The target is an ABC transporter from Bifidobacterium, possibly just one domain of it.

Target sequence: MISKIALISERSMRDLVYADDGSGESNIDFLFNMQTPEGRPWPHELTVHVEIRPEKAPNDSEPVFSADVCYAVAFSGEKVSDKLTPEMLADLWPYVRPELVVQLRRYDLSSAILPLSIGFEAGGHR

Starting nanobody, numbered sequentially along the chain: QVQLQESGGGLVQPGGSLRLSCAASGRIPSTSSMSWFRQAPGKEREFVAVALLGTGVRFYADSVQGRFTVSRDDAKNTVYLQMNSLKPEDTAVYYCAISFRGLVSGDYDYWGQGTQVTVSS

This is the structural model for those sequences.
Amino acid sequence: MISKIALISERSMRDLVYADDGSGESNIDFLFNMQTPEGRPWPHELTVHVEIRPEKAPNDSEPVFSADVCYAVAFSGEKVSDKLTPEMLADLWPYVRPELVVQLRRYDLSSAILPLSIGFEAGGHR
Amino acid sequence: QVQLQESGGGLVQPGGSLRLSCAASGRIPSTSSMSWFRQAPGKEREFVAVALLGTGVRFYADSVQGRFTVSRDDAKNTVYLQMNSLKPEDTAVYYCAISFRGLVSGDYDYWGQGTQVTVSS
């Protein structure tokens, strides 16, 4: 369970060719990297990298939107792995989504591609 | 009842490519996620990638960024893992898994039997 989280830094970019219709004709790729740096005030640092491409675009093409957001994170509980799991992604999403909504709106892009939650079942999170 | 069947594994040289498939039999709720995991001998199973069905949302482990892509074909109930620029450290048994609840903290509902990927010169 996340006990603390704070945004450290951010950057983003938009290519004007991107169509803002939210139709699902685009894919959004997320990369979460969790580190446990020594000598830092918080136990973990999370980097979230995001890329949006048209659905049919090659994966190695330049994204039409990209963002990096970085957080300091602390967890409560017995042990936290440095390896990112789907469960950790679901726990982090409520904190990541609002920041990405802000990033998209700065460029007049729709946030419709961002799901409201990754965990769909009510009561599945604590 | 859902059964998952992986295919597409094999032997490939470093720098090569493979495309894995995971076909699901049965009905798959639109709230589901389909994930790829891998396990090398003597190592813990690790997350590779996940696709949220019904959306274009995909997540990747740092170790595979820019090299692997997960995609889906809803008409075939199939998820793919395109693996490019393969390295010896990608050698593992690759498993697909499905959760009907998206990415919720907890166990996955079903797992495939796995397909071997070997990257060797």

All structures and binding outcomes here are computed predictions rather than measurements.

## Valine 104 to serine

The edit p.Val104Ser appears, in the prediction, to improve binding to the target. In the binder's CDR3, Val104 only grazes target Glu87, Gly119, Phe120 and Glu121, and serine is similarly loose beside Pro86 and Gly119. No new interaction explains the gain, though a polar group may suit such an unburied spot. This variant becomes the working design.

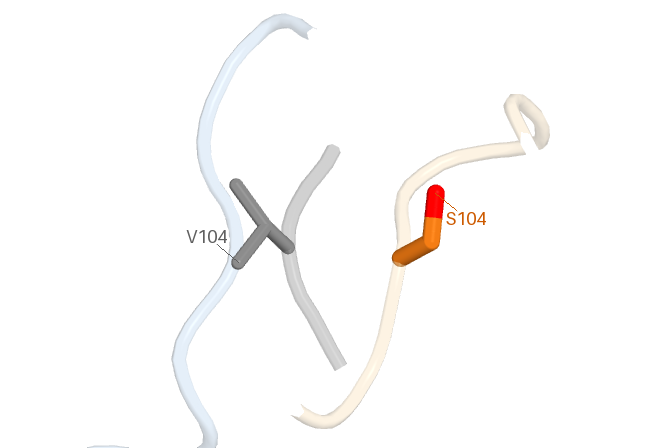
The p.Val104Ser site, with the old binder overlaid on the new pose, the old side chain gray, the new one orange, and no target residue (blue elsewhere) near enough to draw. In every panel, a dashed line is a polar contact in that particular model; the description keeps to bonds found in a majority of the models.

## Arginine 58 to proline

Here is the call for p.Arg58Pro: predicted binding is sharply down. Arg58, in CDR2, lies against target Asn27, makes backbone hydrogen bonds with Ile28 and Phe30, and forms a salt bridge with Asp29. The variant cannot be placed reliably on the target. Proline lacks both the charge and the backbone NH, so it probably disrupts this strand pairing. Arg58 stays.

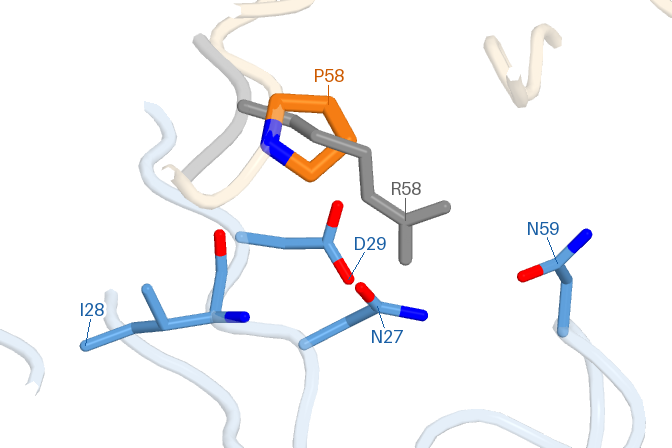
The p.Arg58Pro variant overlaid on the earlier pose, with target Asn27, Ile28, Asp29 and Asn59.

## Arginine 58 to glutamate

Should p.Arg58Glu be adopted, the target is expected to be held far more weakly. Glutamate could keep the binder's backbone hydrogen bonds, but it would put a negative charge where arginine pairs with target Asp29. Repulsion is a plausible cause, although there is no dependable pose to inspect. The edit is dropped.

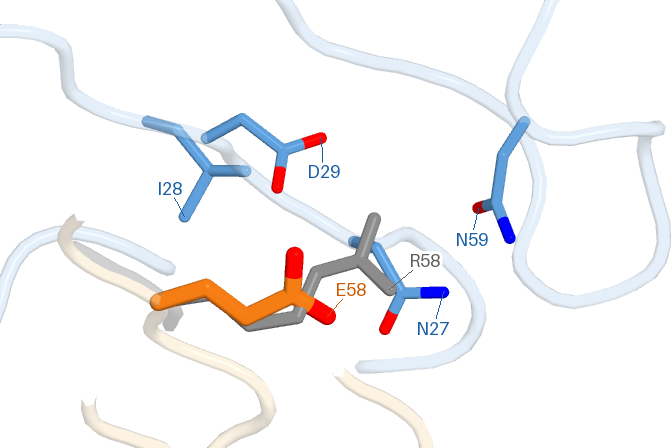
The p.Arg58Glu variant overlaid on the earlier pose, with target Asn27, Ile28, Asp29 and Asn59.

## Leucine 103 to arginine

In the model, p.Leu103Arg appears to impair binding severely. CDR3's Leu103 nestles against target Pro86, Leu89 and Ile118, with a backbone hydrogen bond to Phe120. Arginine finds no lasting contact, presumably because its charge is unwelcome on this hydrophobic patch. The binder shifts, its Val50 reaching target Phe120 while its Phe59 leaves target Leu89. Leucine is retained.

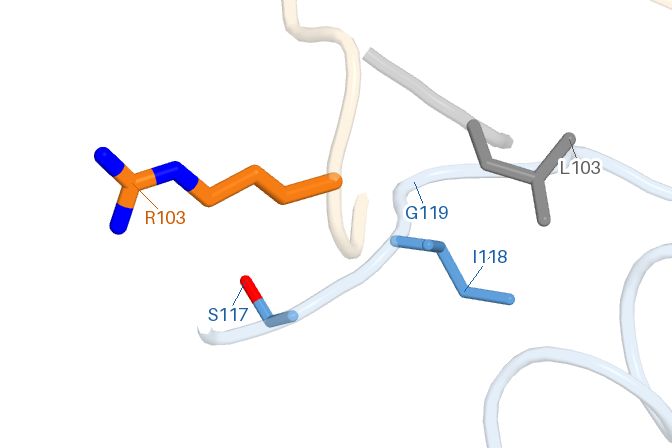
The p.Leu103Arg site, with the old binder overlaid on the new pose, near target Ser117, Ile118 and Gly119.

## Arginine 58 to glycine

For p.Arg58Gly, the computed call is that binding is far down, and no trustworthy pose emerges. Glycine has a backbone NH and brings no repelling charge, so simply losing the binder's arginine seems enough to do the damage. Its contacts with target Asn27 and Asp29 probably secure the pairing, which a floppy glycine could loosen further. The working design is unchanged.

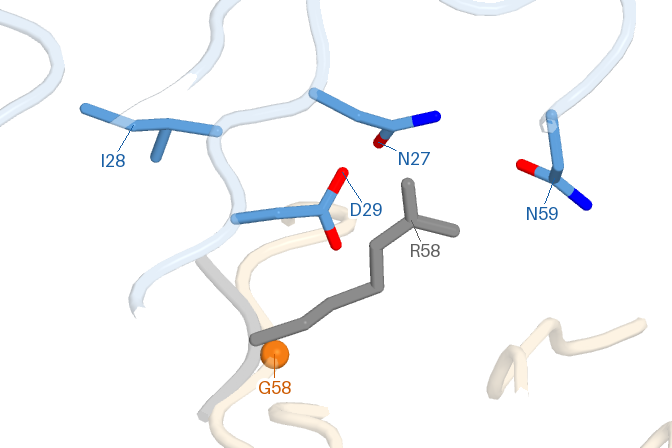
The p.Arg58Gly variant overlaid on the earlier pose, with target Asn27, Ile28, Asp29 and Asn59.

## Glycine 56 to aspartate

With p.Gly56Asp, the target is predicted to be held much more weakly. Gly56 extends the CDR2 pairing through a backbone hydrogen bond to target Ile28. The variant's placement is too uncertain to read contacts from, but aspartate would sit near target Glu25, and the like charges may repel. Glycine stays.

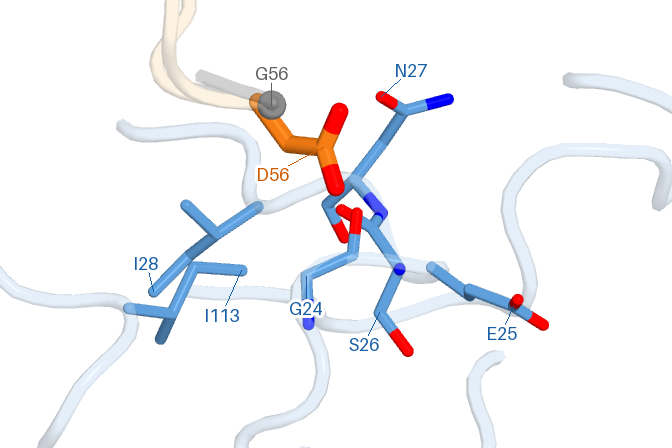
The p.Gly56Asp variant overlaid on the earlier pose, with target Gly24 through Ile28 and Ile113.

## Serine 104 to lysine

The edit p.Ser104Lys appears to strengthen modelled binding. Where serine only brushes target Pro86 and Gly119, lysine rests against Phe120, and the binder's Arg101 gains contact with target Ala122. Lysine's long hydrocarbon stem probably supplies reach that serine lacks. Its charge may also suit this acidic target, though no salt bridge appears. Lys104 is carried forward.

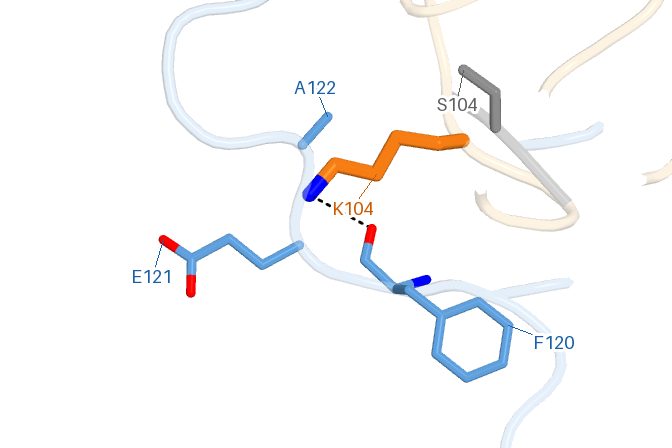
The p.Ser104Lys edit beside target Phe120, Glu121 and Ala122.

## Arginine 101 to glycine

The call for p.Arg101Gly is that predicted binding is down. Arg101, in CDR3, leans on target Phe120 and Ala122 and makes a backbone hydrogen bond with Phe120. Glycine merely skims Gly119 and Phe120. Since the backbone bond goes too, the side chain likely helps hold the loop in position. Arginine is kept.

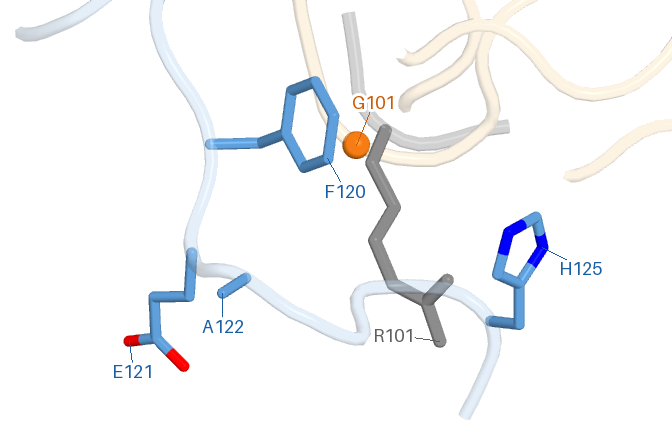
The p.Arg101Gly edit with target Phe120, Glu121, Ala122 and His125.

## Glycine 56 to phenylalanine

Should p.Gly56Phe be adopted, the target is expected to be held about equally tightly. The binder keeps its backbone hydrogen bond to target Ile28, and the ring settles against Glu25 and Ser26, polar neighbors that seem to offer it little. There is evidently room here, which suggests that aspartate's trouble lies in its charge rather than its size. The working design keeps Gly56.

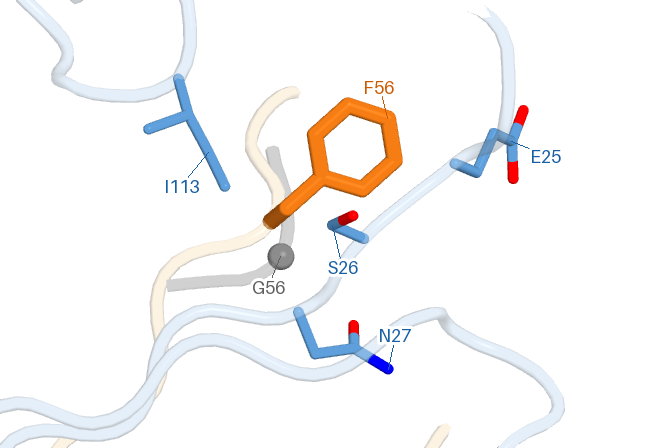
The p.Gly56Phe edit with target Glu25, Ser26, Asn27 and Ile113.

## Leucine 103 to glycine

The edit p.Leu103Gly appears to weaken computed binding. The binder's leucine now contacts target Leu89 and Ile118, with a backbone hydrogen bond to Ile118, whereas glycine only just reaches Phe120. The pose moves: binder Leu52 picks up target Pro115, but binder Arg101 loses its bond to target Phe120 and its contact with Ala122. Leucine thus seems to anchor the surrounding loop, and it stays.

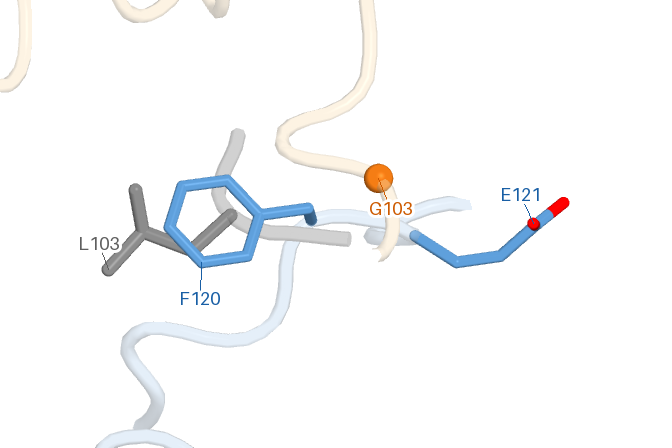
The p.Leu103Gly site, with the old binder overlaid on the new pose, near target Phe120 and Glu121.

## Glycine 106 to leucine

Here is the call for p.Gly106Leu: modelled binding is up. CDR3's Gly106 has no persistent contact, and leucine only lightly touches target Pro86, Gly119 and Glu121, but the binder reseats itself. Its Leu103 gains a backbone hydrogen bond to target Gly119, and its Asp107 comes close to the like-charged target Glu121. Binder Phe47 and Leu52 leave target Leu89 and Ile118, respectively, and binder Arg101 loses its bond to target Phe120.

These mixed changes do not clearly explain the gain; perhaps replacing glycine steadies the loop. This variant becomes the working design.

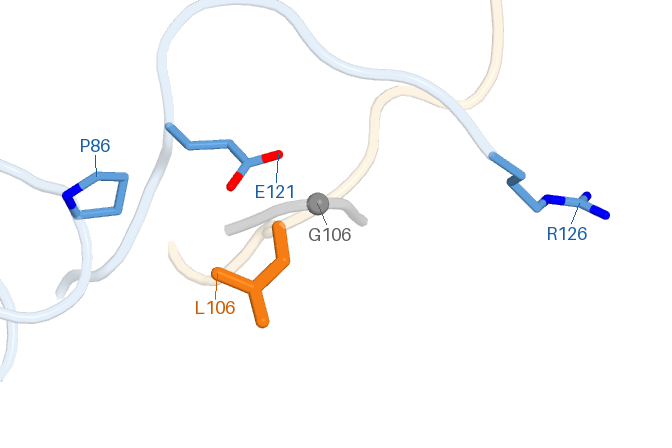
The p.Gly106Leu edit with target Pro86, Glu121 and Arg126.

## Leucine 103 to isoleucine

If p.Leu103Ile is adopted, the prediction is a far weaker hold on the target. Leucine now sits against target Pro115 and Ile118, its backbone bonded to Gly119. Isoleucine instead contacts Leu89 and Ile118 and bonds to the Ile118 backbone. Binder Phe47 returns to target Leu89 and binder Arg101 regains its bond to target Phe120, much as in the earlier pose. Branching next to the backbone may be incompatible with the newer seating, so hydrophobicity alone seems insufficient. Leu103 is retained.

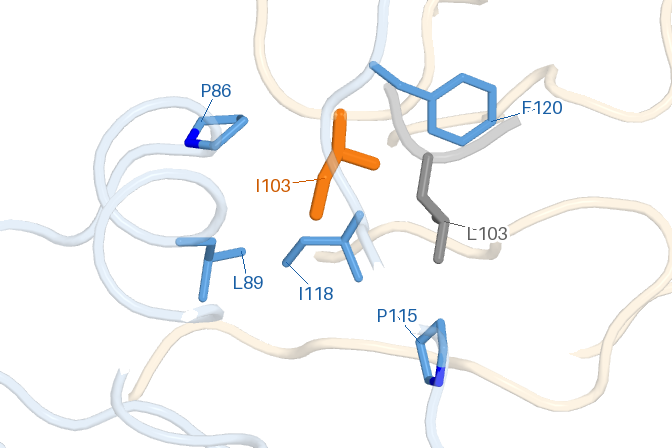
The p.Leu103Ile edit with target Pro86, Leu89, Pro115, Ile118 and Phe120.

## Lysine 104 to glycine

By prediction, p.Lys104Gly appears to impair binding. The binder's lysine now lies against target Ser117, while glycine makes only glancing contact with Pro86, Ile118 and Gly119. Lost reach and added loop flexibility could both contribute. Lysine stays.

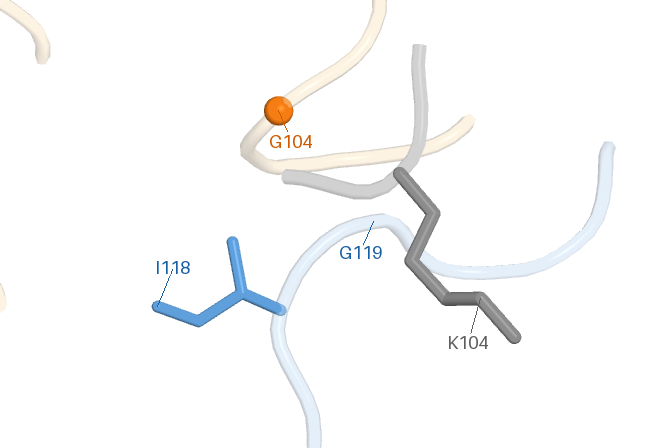
The p.Lys104Gly site, with the old binder overlaid on the new pose, near target Ile118 and Gly119.

## Valine 57 to serine

For p.Val57Ser, the call is that computed binding is steeply down. CDR2's Val57 fits among target Ile28, Phe30, Ile113 and Pro115, and serine keeps only Pro115. A small polar group probably leaves this hydrophobic pocket underfilled. The pose shifts too: binder Phe47 and Leu106 meet target Leu89 and Glu87, respectively, binder Leu103 loses its bond to target Gly119, and binder Asp107 moves away from target Glu121. Valine is kept.

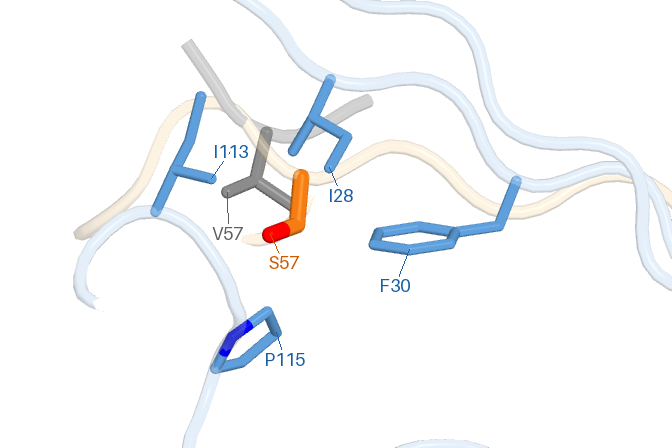
The p.Val57Ser edit with target Ile28, Phe30, Ile113 and Pro115.

## Arginine 58 to glutamate, with Lys104 and Leu106

Should p.Arg58Glu be adopted in the present working design, the target is again expected to be held far more weakly. The binder's arginine still touches target Asn27, pairs with the backbone of Ile28 and Phe30, and bridges to Asp29, while glutamate again gives no credible pose. The CDR3 edits apparently cannot offset losing this anchor, and Arg58 stays.

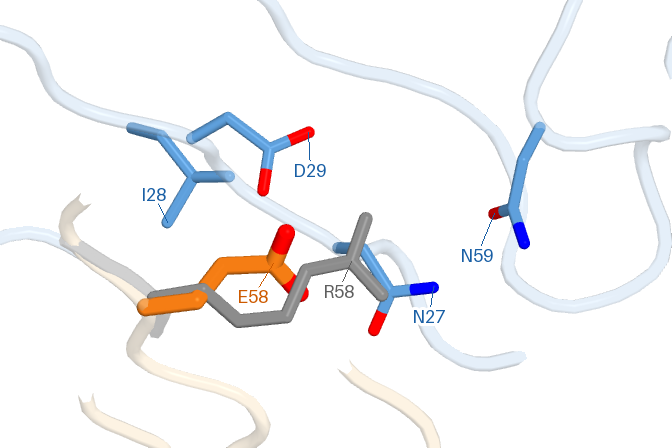
The p.Arg58Glu variant overlaid on the working design's pose, with target Asn27, Ile28, Asp29 and Asn59.

## The resulting design

The best design overall carries p.Val104Lys and p.Gly106Leu. It is predicted to bind far better than the starting nanobody, with moderate confidence in the modelled interface.

Final sequence: QVQLQESGGGLVQPGGSLRLSCAASGRIPSTSSMSWFRQAPGKEREFVAVALLGTGVRFYADSVQGRFTVSRDDAKNTVYLQMNSLKPEDTAVYYCAISFRGLKSLDYDYWGQGTQVTVSS

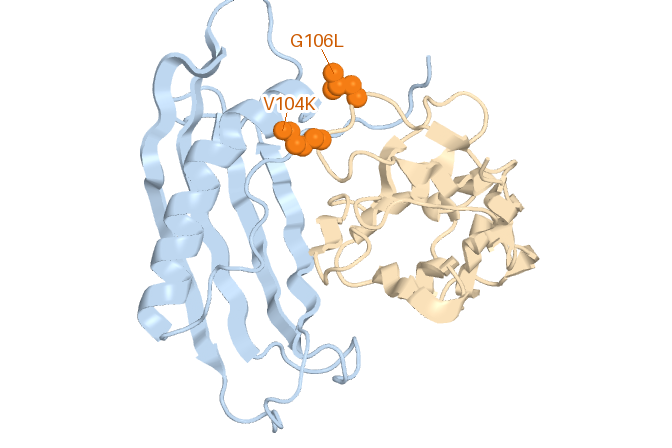
The whole final complex, with the target pale blue, the binder pale orange and the changed side chains as orange spheres.

## What this target wants

The predictions favor a binder that pairs its backbone with target Ile28 and Phe30, here through Gly56, Arg58 and Tyr60. Binder position 58 wants arginine opposite target Asp29, and position 57 a hydrophobic side chain such as valine. Position 56 accepts glycine or phenylalanine. Though untested by edits, binder Phe59 also contacts target Phe30, Phe32, Ile118 and Phe120, and binder Phe47 and Val50 help cover that last residue.

In CDR3, the models prefer leucine specifically at 103, against target Pro115 and Ile118. They also favor lysine's reach at 104, leucine over glycine at 106, and arginine over glycine at 101, although that comparison precedes the pose change. They argue against acidic residues at binder positions 56 and 58, proline at 58, serine at 57, arginine or isoleucine at 103, and glycine at 58, 103 or 104.